Student: What is the target, and how does the starting design sit on it?

The target, a DUF6455 domain-containing protein from Paracoccaceae: MDKATFARHSALLQKMAHALDVDLGQALLDGRLAQFPYRDLVSRCAGCDGTQDCERWLDAHMAGAAEAPAYCRNRAVFAHLKGIAQPRSDR

The starting nanobody, numbered sequentially along its chain: QVQLQESGGGLVQPGGSLRLSCAASGRTSGIYEMGWFRQAPGKGREFVASIIWFGDFTDYTDSVKGRFTISRDNAKNTMYLQMNNLKPEDTATYYCARSRPVGEDFRPEDADHWGQGTQVTVSS

This is the structural model for those sequences.
């Protein structure tokens, strides 16, 4: 996977995490993704057929959403992290 | 809210080596790109090397490939630039910078945080 593809899908993943109220950066630092390396999440997103639908969905849900869209190949990972969500610092 | 602090610059003879460090403090969690830029007198800041946190992507400007190695220590939130086989044309002030990951070349305009700079002088 080249840098441009990584950067594009990393941005989509971070937007999805934000929409779902999941702090991916903190989850990585806490080791809560040890079984799901971040690079693999990006690769799953890069292999997704629904990138355009994902971009439209994210635009429509900038204020938040309860769950990822059904076509999201990382849906189960996001659901797992929401079940373990932690307060952010300074909140 | 992020602060970047460079260190490790100095005076070295051609062919010598230096290792630069850029320590990040404050709010440091996230998926971001860090890089080294350099500025010689009378010139703009030029890209040298970059690395993406939690990814395996590194990039180098052509003139330093094979001589410089960028690396990081996530636990210390510190980026390093190992500079080997230094040449007079490497003489510059070196700045570390941070940005959201970019899909193209990391430009000075993309940086949201800068360090203060550290001087590297290569002189025979």
């Amino acid at each position: 996977m080249d840098k441009a593809t990584f950067a594009r899908h990393s941005a989509l993943l971070q937007k999805m995490a934000h929409a779902l109220d999941v702090d991916l950066g903190q989850a990585l630092l806490d080791g809560r993704l040890a079984q799901f390396p971040y690079r693999d999440l990006v690769s799953r997103c890069a292999g997704c057929d629904g990138t355009q639908d994902c971009e439209r969905w994210l635009d429509a849900h900038m204020a938040g959403a309860a769950e990822a869209p059904a076509y999201c190949r990382n849906r189960a990972v996001f659901a797992h992290l929401k079940g373990i969500a932690q307060p952010r610092s300074d909140r | 809210q992020v602060q970047l602090q460079e260190s490790g610059g100095g005076l070295v003879q051609p062919g010598g080596s230096l290792r630069l460090s850029c320590a990040a403090s404050g709010r440091t969690s996230g998926i971001y790109e860090m890089g080294w830029f350099r500025q010689a007198p009378g010139k703009g800041r030029e890209f040298v090397a970059s690395i993406i946190w939690f990814g395996d992507f590194t990039d180098y400007t052509d003139s330093v490939k094979g001589r410089f190695t960028i690396s990081r220590d996530n636990a210390k939130n510190t980026m390093y630039l190992q500079m080997n086989n230094l040449k007079p044309e490497d003489t510059a002030t070196y700045y570390c910078a941070r940005s959201r990951p970019v899909g193209e070349d990391f430009r000075p305009e993309d940086a949201d945080h800068w360090g203060q700079g550290t001087q590297v002088t290569v002189s025979s």

Tutor: Every structure here is a prediction, and every binding outcome is inferred from those structures without measurement. The nanobody covers a mostly helical surface. In CDR1, Ile31 rests against target Gln14 and Tyr38, and Glu33 forms a salt bridge with target Lys3. In CDR2, Ile52 meets target Phe6, Phe54 meets target Leu28, and Asp56 pairs with target Arg39. The binder's Phe57 lies across the target's Met1, Asp2, Lys3 and Phe6.

Student: Is D105T a neutral change as far as binding goes?

Tutor: No, it's predicted to be beneficial, and it becomes the running best. Neither Asp nor Thr at this CDR3 position holds a steady contact, though the binder's Phe54 now reaches target Tyr38. Removing the charge may act indirectly, through the loop's shape.

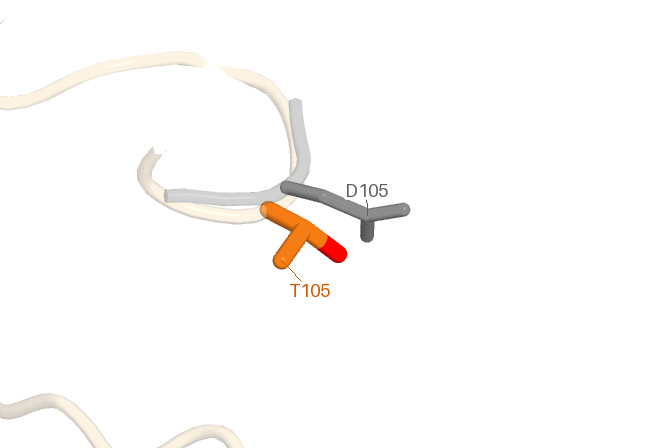
D105T, with no target residue close enough to draw; close-ups show old side chains in gray, new ones in orange and target residues in blue. Here and below, any dashes link polar atoms that lie close in one sampled model; the discussion ignores those that don't recur across predictions.

Student: Where does the I31Y variant land relative to the running best?

Tutor: Below it, in the predictions. The tyrosine keeps target Gln14 but trades Tyr38 for Ser10. In these surroundings, the larger ring may not make up for the lost hydrophobic contact.

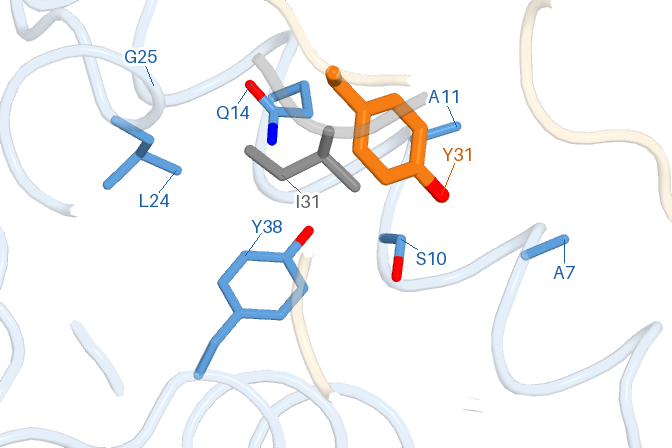
I31Y beside target Ser10, Gln14 and Tyr38.

Student: Suppose I say G103S would impair recognition of the target. True?

Tutor: True, predicted recognition is impaired. Gly103 in CDR3 skims target Lys3, Ala4 and Ala7, while serine brushes only Lys3 and Ala7. Its neighbors gain contacts, but the binder's Phe54 loses target Tyr38. A small hydroxyl may be a poor match for this alanine patch.

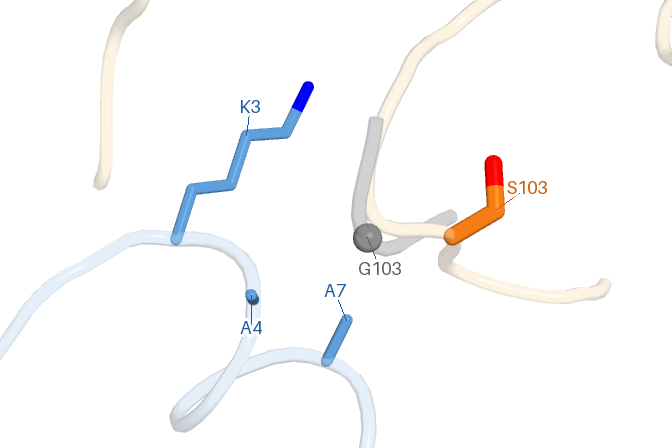
G103S near target Lys3, Ala4 and Ala7.

Student: In terms of binding, is I31Y+F54I+G103I an improvement or a regression?

Tutor: A predicted improvement, and the new running best. Ile54 keeps target Leu28 and Tyr38 and exchanges Leu29 for Leu24, a plausible fit for a branched hydrophobic side chain. Ile103 settles on target Ala4, while Tyr31 holds only target Gln14. The binder's Asp56 also gains a backbone hydrogen bond to target Arg39, and Asp59 reaches target Lys3. The credit can't be divided among these mutations.

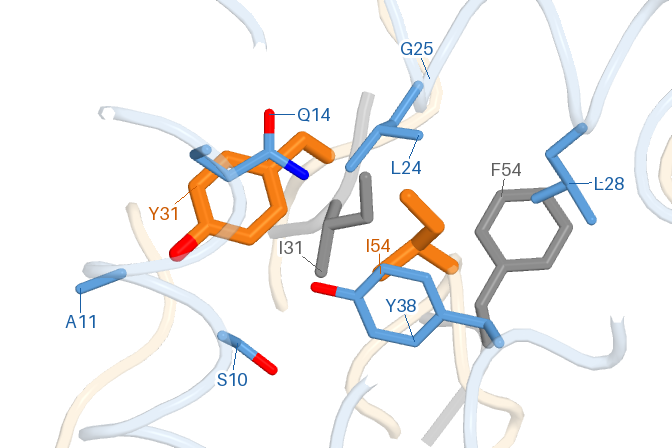
F54I and I31Y among target Gln14, Leu24, Leu28 and Tyr38.

Student: How does the Y31I reversion stack up against the running best?

Tutor: Far behind it, as modelled. Ile31 touches target Tyr38 instead of Gln14. Despite some gains in CDR3, CDR2 loses its contacts with target Leu24 and Lys3 and Asp56's hydrogen bond. So the preference at 31 has flipped. Perhaps tyrosine fits only once the nearby Phe54 has shrunk to isoleucine, although position 103 has changed too.

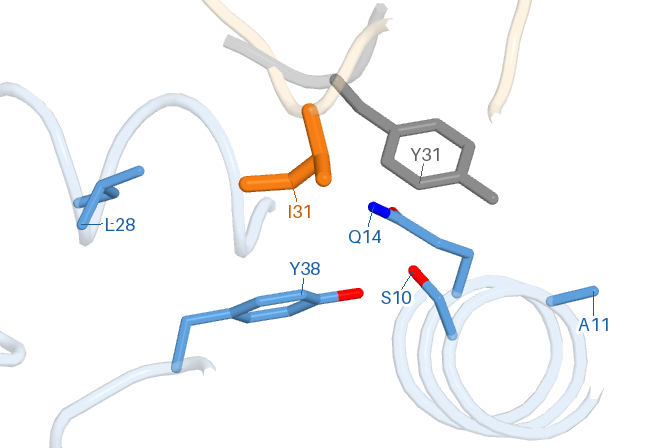
Y31I beside target Gln14 and Tyr38.

Student: Is I54R+D59E+V102A neutral for binding?

Tutor: No, it's predicted to be highly detrimental, with no reliable pose to inspect. Arginine would put a charge where Ile54 meets target Leu24, Leu28 and Tyr38. That is the likeliest problem, but Asp59 and Val102, both near target Lys3, change as well.

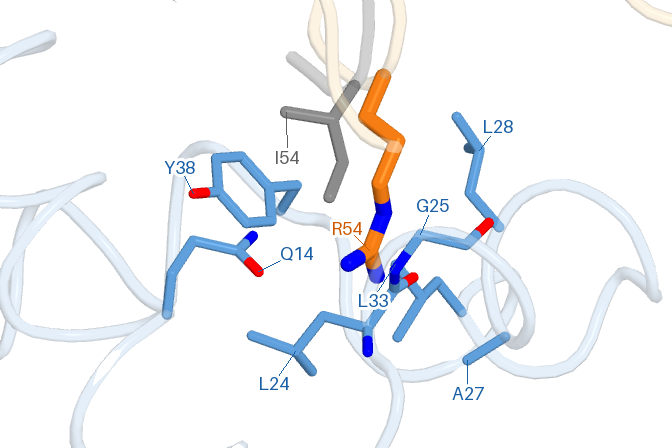
I54R laid onto the earlier design's pose, near target Leu24, Leu28 and Tyr38.

Student: Where does D56G+P101V+E109S land?

Tutor: Far below the running best in predicted binding. Gly56 lacks Asp56's hydrogen bond to target Arg39, and Ile103 comes off target Ala4, although Asp59 gains a salt bridge with target Lys3. CDR3 positions 101 and 109 make no lasting contact before or after, so any part they play is probably indirect.

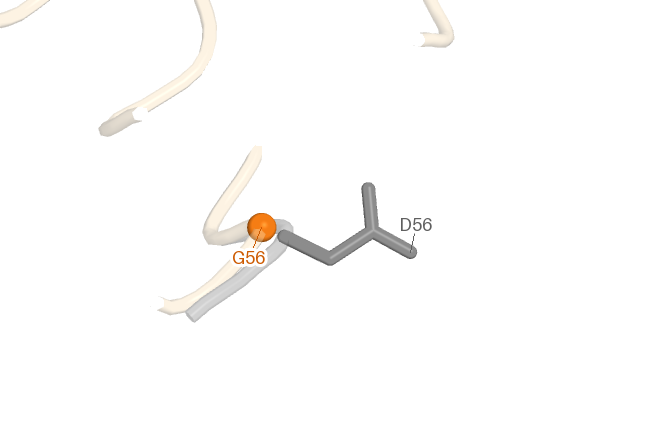
D56G, with no target residue close enough to draw.

Student: I103Y would impair recognition. True?

Tutor: Not true; predicted recognition stays about steady, and Ile103 is kept. The ring lies on target Ala7 and Arg8 instead of Ala4, while Phe57 loses target Met1 and Asp59 loses target Lys3. This helix face seems to accept either bulky side chain.

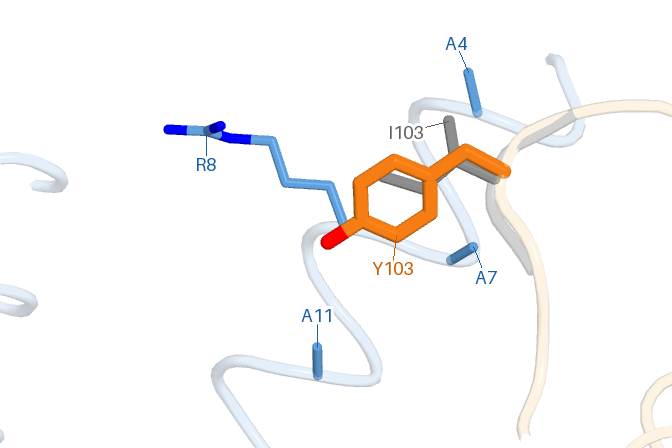
I103Y along target Ala4, Ala7, Arg8 and Ala11.

Student: Is D56G+S99A+P101V an improvement or a regression?

Tutor: Neither; it's computed to be on par, so the running best stands. Position 56 again loses its hydrogen bond, but Val101 meets target Ala7, Tyr31 adds target Ser10, and Ile103 adds target Arg8. Position 99 stays out of contact. The earlier D56G+P101V design fared much worse, which suggests that losing Glu109 hurts, that Ala99 compensates, or both.

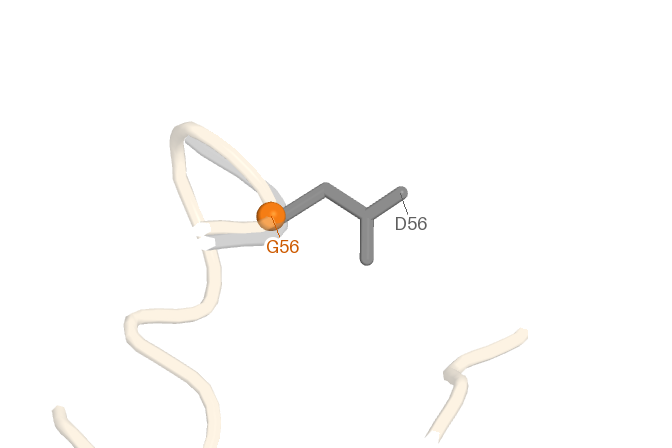
D56G, with no target residue within drawing range.

Student: How does Y31A+F57W+E104D stack up?

Tutor: Far behind in the predictions, which can't place it confidently. Alanine removes the ring on target Gln14, tryptophan enlarges the one on target Met1 through Phe6, and aspartate shortens a residue that shares a backbone hydrogen bond with target Lys3. Any of these could be responsible.

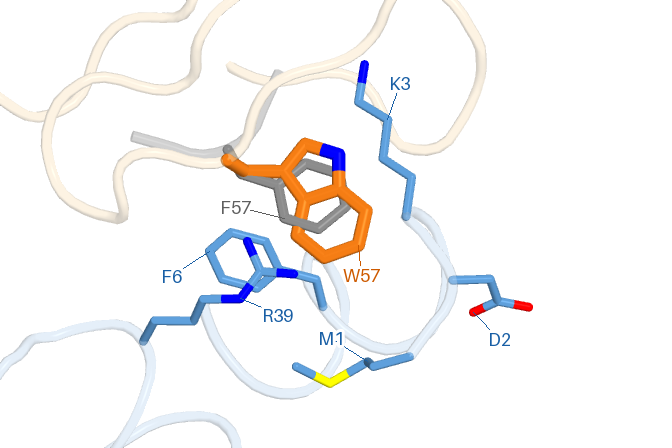
F57W near target Met1, Asp2, Lys3 and Phe6.

Student: Is S99A+P101V+F106L a neutral change?

Tutor: No, it's predicted to be beneficial, and it becomes the running best. Ala99 makes no steady contact, Val101 grazes target Ala7, and Leu106 brushes target Lys3 much as phenylalanine did. Ile103 extends to target Arg8, so CDR3 may sit better along the helix. Compared with the design that came out level, this one both keeps Asp56 and adds Leu106, and either could matter.

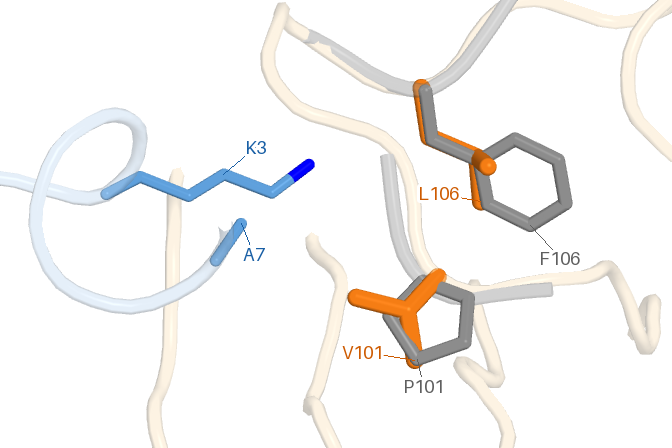
F106L and P101V near target Lys3 and Ala7.

Student: Where does Y31A+G55L+T58R land?

Tutor: Far below the running best, by prediction, and without a dependable pose. Alanine gives up Tyr31's packing on target Ser10 and Gln14. Leucine may disturb Gly55's backbone hydrogen bond to target Arg39, and Arg58 could repel that same arginine, which Thr58 only skims.

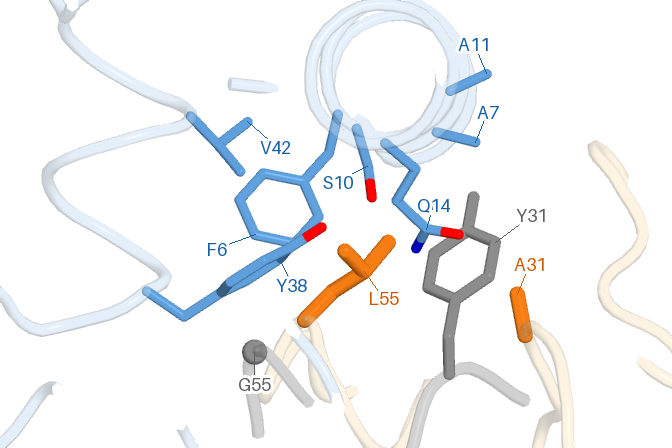
G55L and Y31A near target Phe6, Ser10, Gln14 and Tyr38.

Student: I54L would impair recognition. True?

Tutor: True, predicted recognition is severely impaired. Leucine touches the same target residues, Leu24, Leu28 and Tyr38, so the local contacts don't explain it. Farther away, Asp59 loses target Lys3 and Ile103 loses target Arg8. Moving the side chain's branch point may shift how the whole nanobody sits.

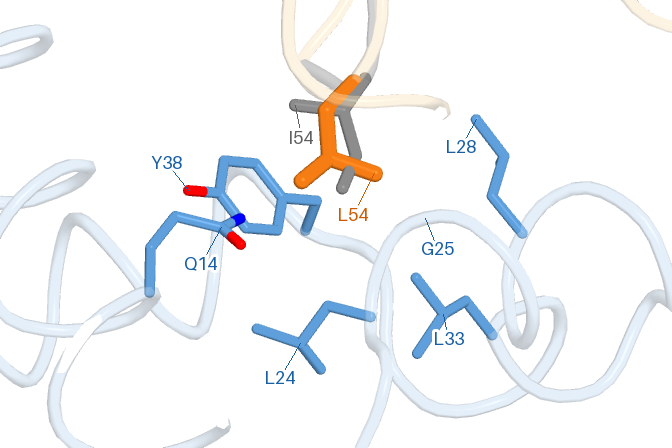
I54L among target Leu24, Leu28 and Tyr38.

Student: Is G55P+F57Q+I103A an improvement or a regression?

Tutor: A large predicted regression, with no trustworthy pose. Proline restricts the backbone that bonds to target Arg39, glutamine replaces the ring on the target's N-terminus, and alanine shrinks the side chain covering target Ala4, Ala7 and Arg8. Their effects can't be separated.

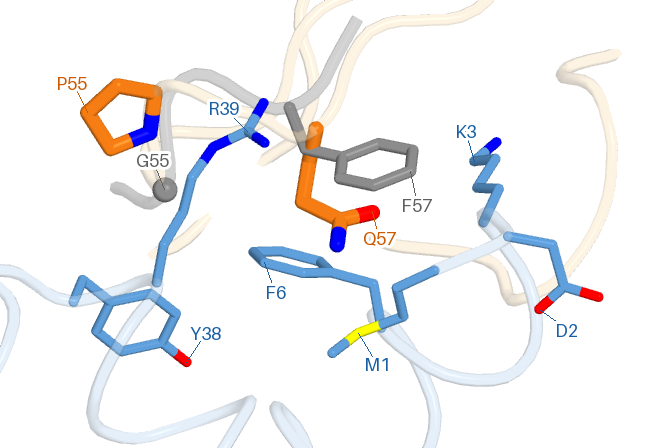
F57Q and G55P laid onto the earlier design's pose, near target Met1, Phe6 and Arg39.

Student: How does G30D+I52E+G55V stack up?

Tutor: Far behind, as computed, and its placement is uncertain. Glu52 would bring a charge against target Phe6, where isoleucine offers a nonpolar surface. Asp30 adds another near target Gly25, and valine may strain the CDR2 turn beside target Arg39.

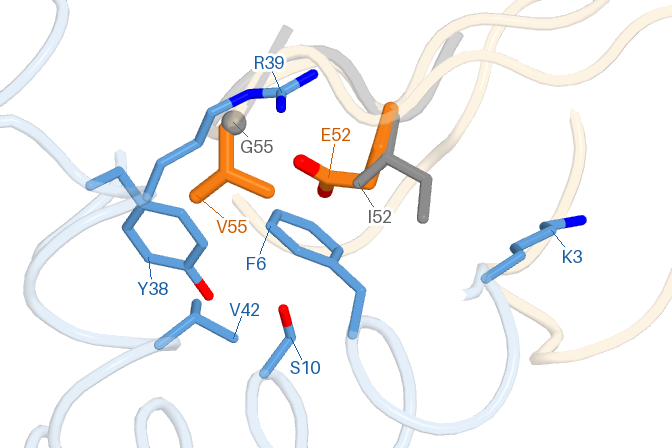
G55V and I52E laid onto the earlier design's pose, near target Lys3, Phe6 and Arg39.

Student: Is S29A+G55K+T58I neutral?

Tutor: No, it's predicted to be very detrimental, and no convincing pose emerges. The binder's Ser29 only grazes target Gly25 and Leu29, and Thr58 only grazes target Arg39. That makes Lys55 the main suspect, since it replaces a hydrogen-bonded glycine with a positive charge beside that arginine, but it isn't tested alone.

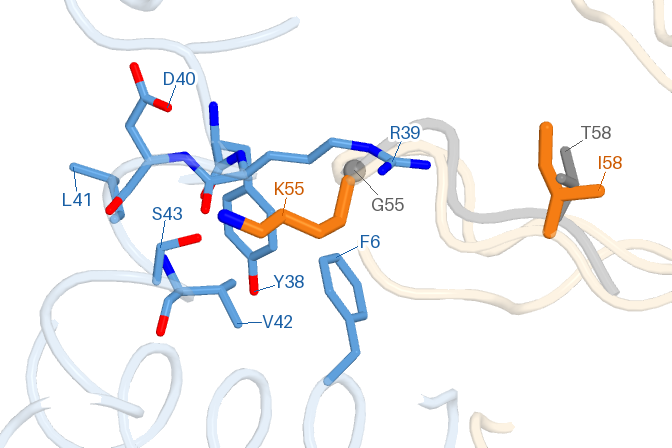
G55K and T58I laid onto the earlier design's pose, near target Tyr38, Arg39 and Asp40.

Student: Where does V101G land?

Tutor: Far below the running best in the models. The light touch on target Ala7 goes, though Val102 takes over there. Ile54 loses target Leu24, Asp59 loses target Lys3, and framework Asn74 loses target Leu28. Earlier designs tolerate proline at 101 without any steady contact, so glycine probably makes the loop too flexible.

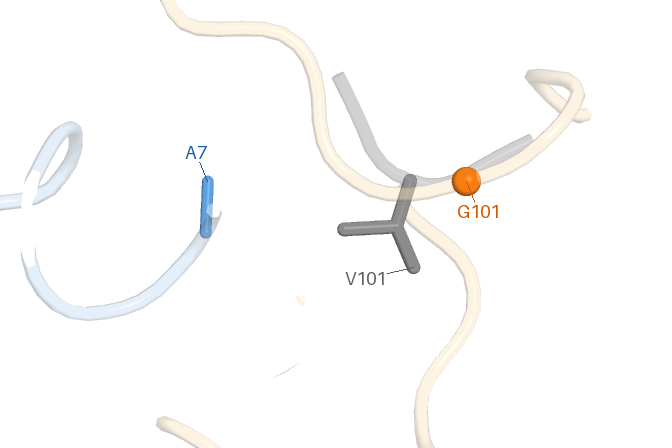
V101G beside target Ala7.

Student: Y31I+I54F+G55V would impair recognition. True?

Tutor: True, predicted recognition is greatly impaired. Ile31 exchanges target Ser10 for Tyr38, and Phe54 exchanges target Leu24 and Tyr38 for Leu29. Val55 leans on target Phe6, Tyr38 and Arg39 but lacks glycine's hydrogen bond. Val101 presses closer to target Ala7, yet Asp59 and Val102 both let go of target Lys3, and Asn74 leaves target Leu28. The new packing apparently doesn't repay those losses.

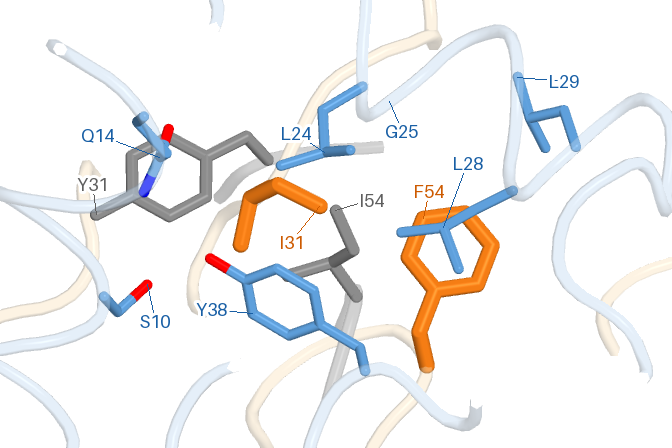
Y31I and I54F among target Gln14, Leu28, Leu29 and Tyr38.

Student: Is I54F+V101P+T105D an improvement or a regression?

Tutor: A steep regression in predicted binding, with the pose left unresolved. All three mutations restore starting residues, giving up Ile54's fit and undoing CDR3 changes near target Ala7 and Lys3. Phe54 again accompanies Tyr31, a pairing that may be crowded, though this design doesn't isolate it.

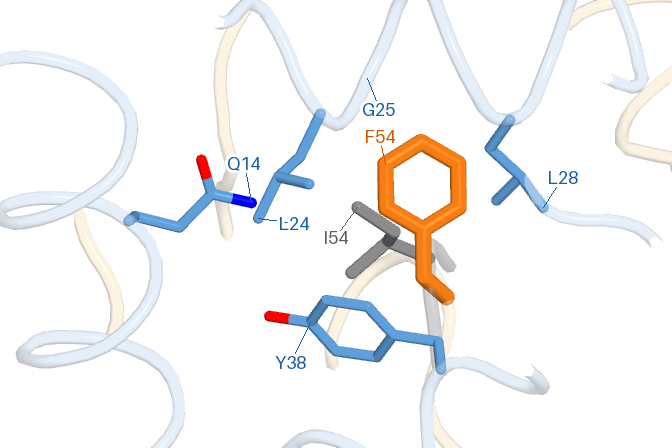
I54F near target Gln14, Leu24, Leu28 and Tyr38.

Student: Which design is best overall?

Tutor: The one carrying I31Y+F54I+S99A+P101V+G103I+D105T+F106L. It is predicted to bind far better than the start, with a confidently modelled interface.

Its sequence is: QVQLQESGGGLVQPGGSLRLSCAASGRTSGYYEMGWFRQAPGKGREFVASIIWIGDFTDYTDSVKGRFTISRDNAKNTMYLQMNNLKPEDTATYYCARARVVIETLRPEDADHWGQGTQVTVSS

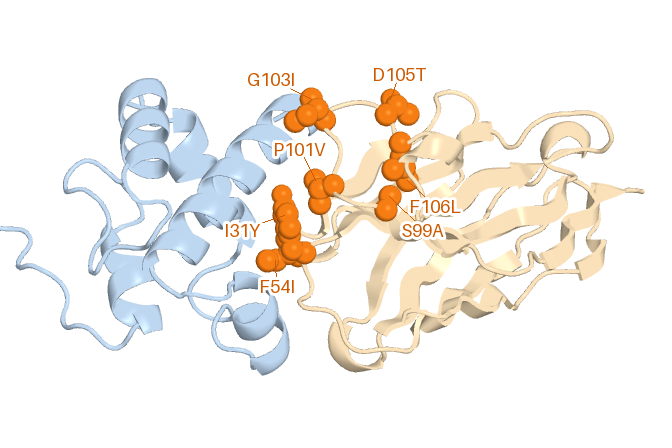
The final complex, with the target in pale blue, the binder in pale orange and side chains that differ from the start as orange spheres.

Student: So what does this target want from a binder?

Tutor: The predictions favor isoleucine specifically at 54, against target Leu24, Leu28 and Tyr38. Alongside it, they favor Tyr31 on target Ser10 and Gln14. Position 103 suits a bulky side chain, isoleucine or tyrosine, on the helix around target Ala7 and Arg8.

The favored designs also keep Ile52 and Phe57 on target Phe6 and its neighbors. They surround target Lys3 with Glu33's salt bridge, Asp59, and backbone hydrogen bonds involving Val102 and Glu104. Gly55 and Asp56 hold target Arg39 through backbone hydrogen bonds, and in CDR3 Thr105 is preferred to aspartate.

The models argue against leucine at 54, glycine at 101 and serine at 103. Replacing Gly55, or putting charges at 52 or 54, also looks risky, though that evidence comes only from combined mutations.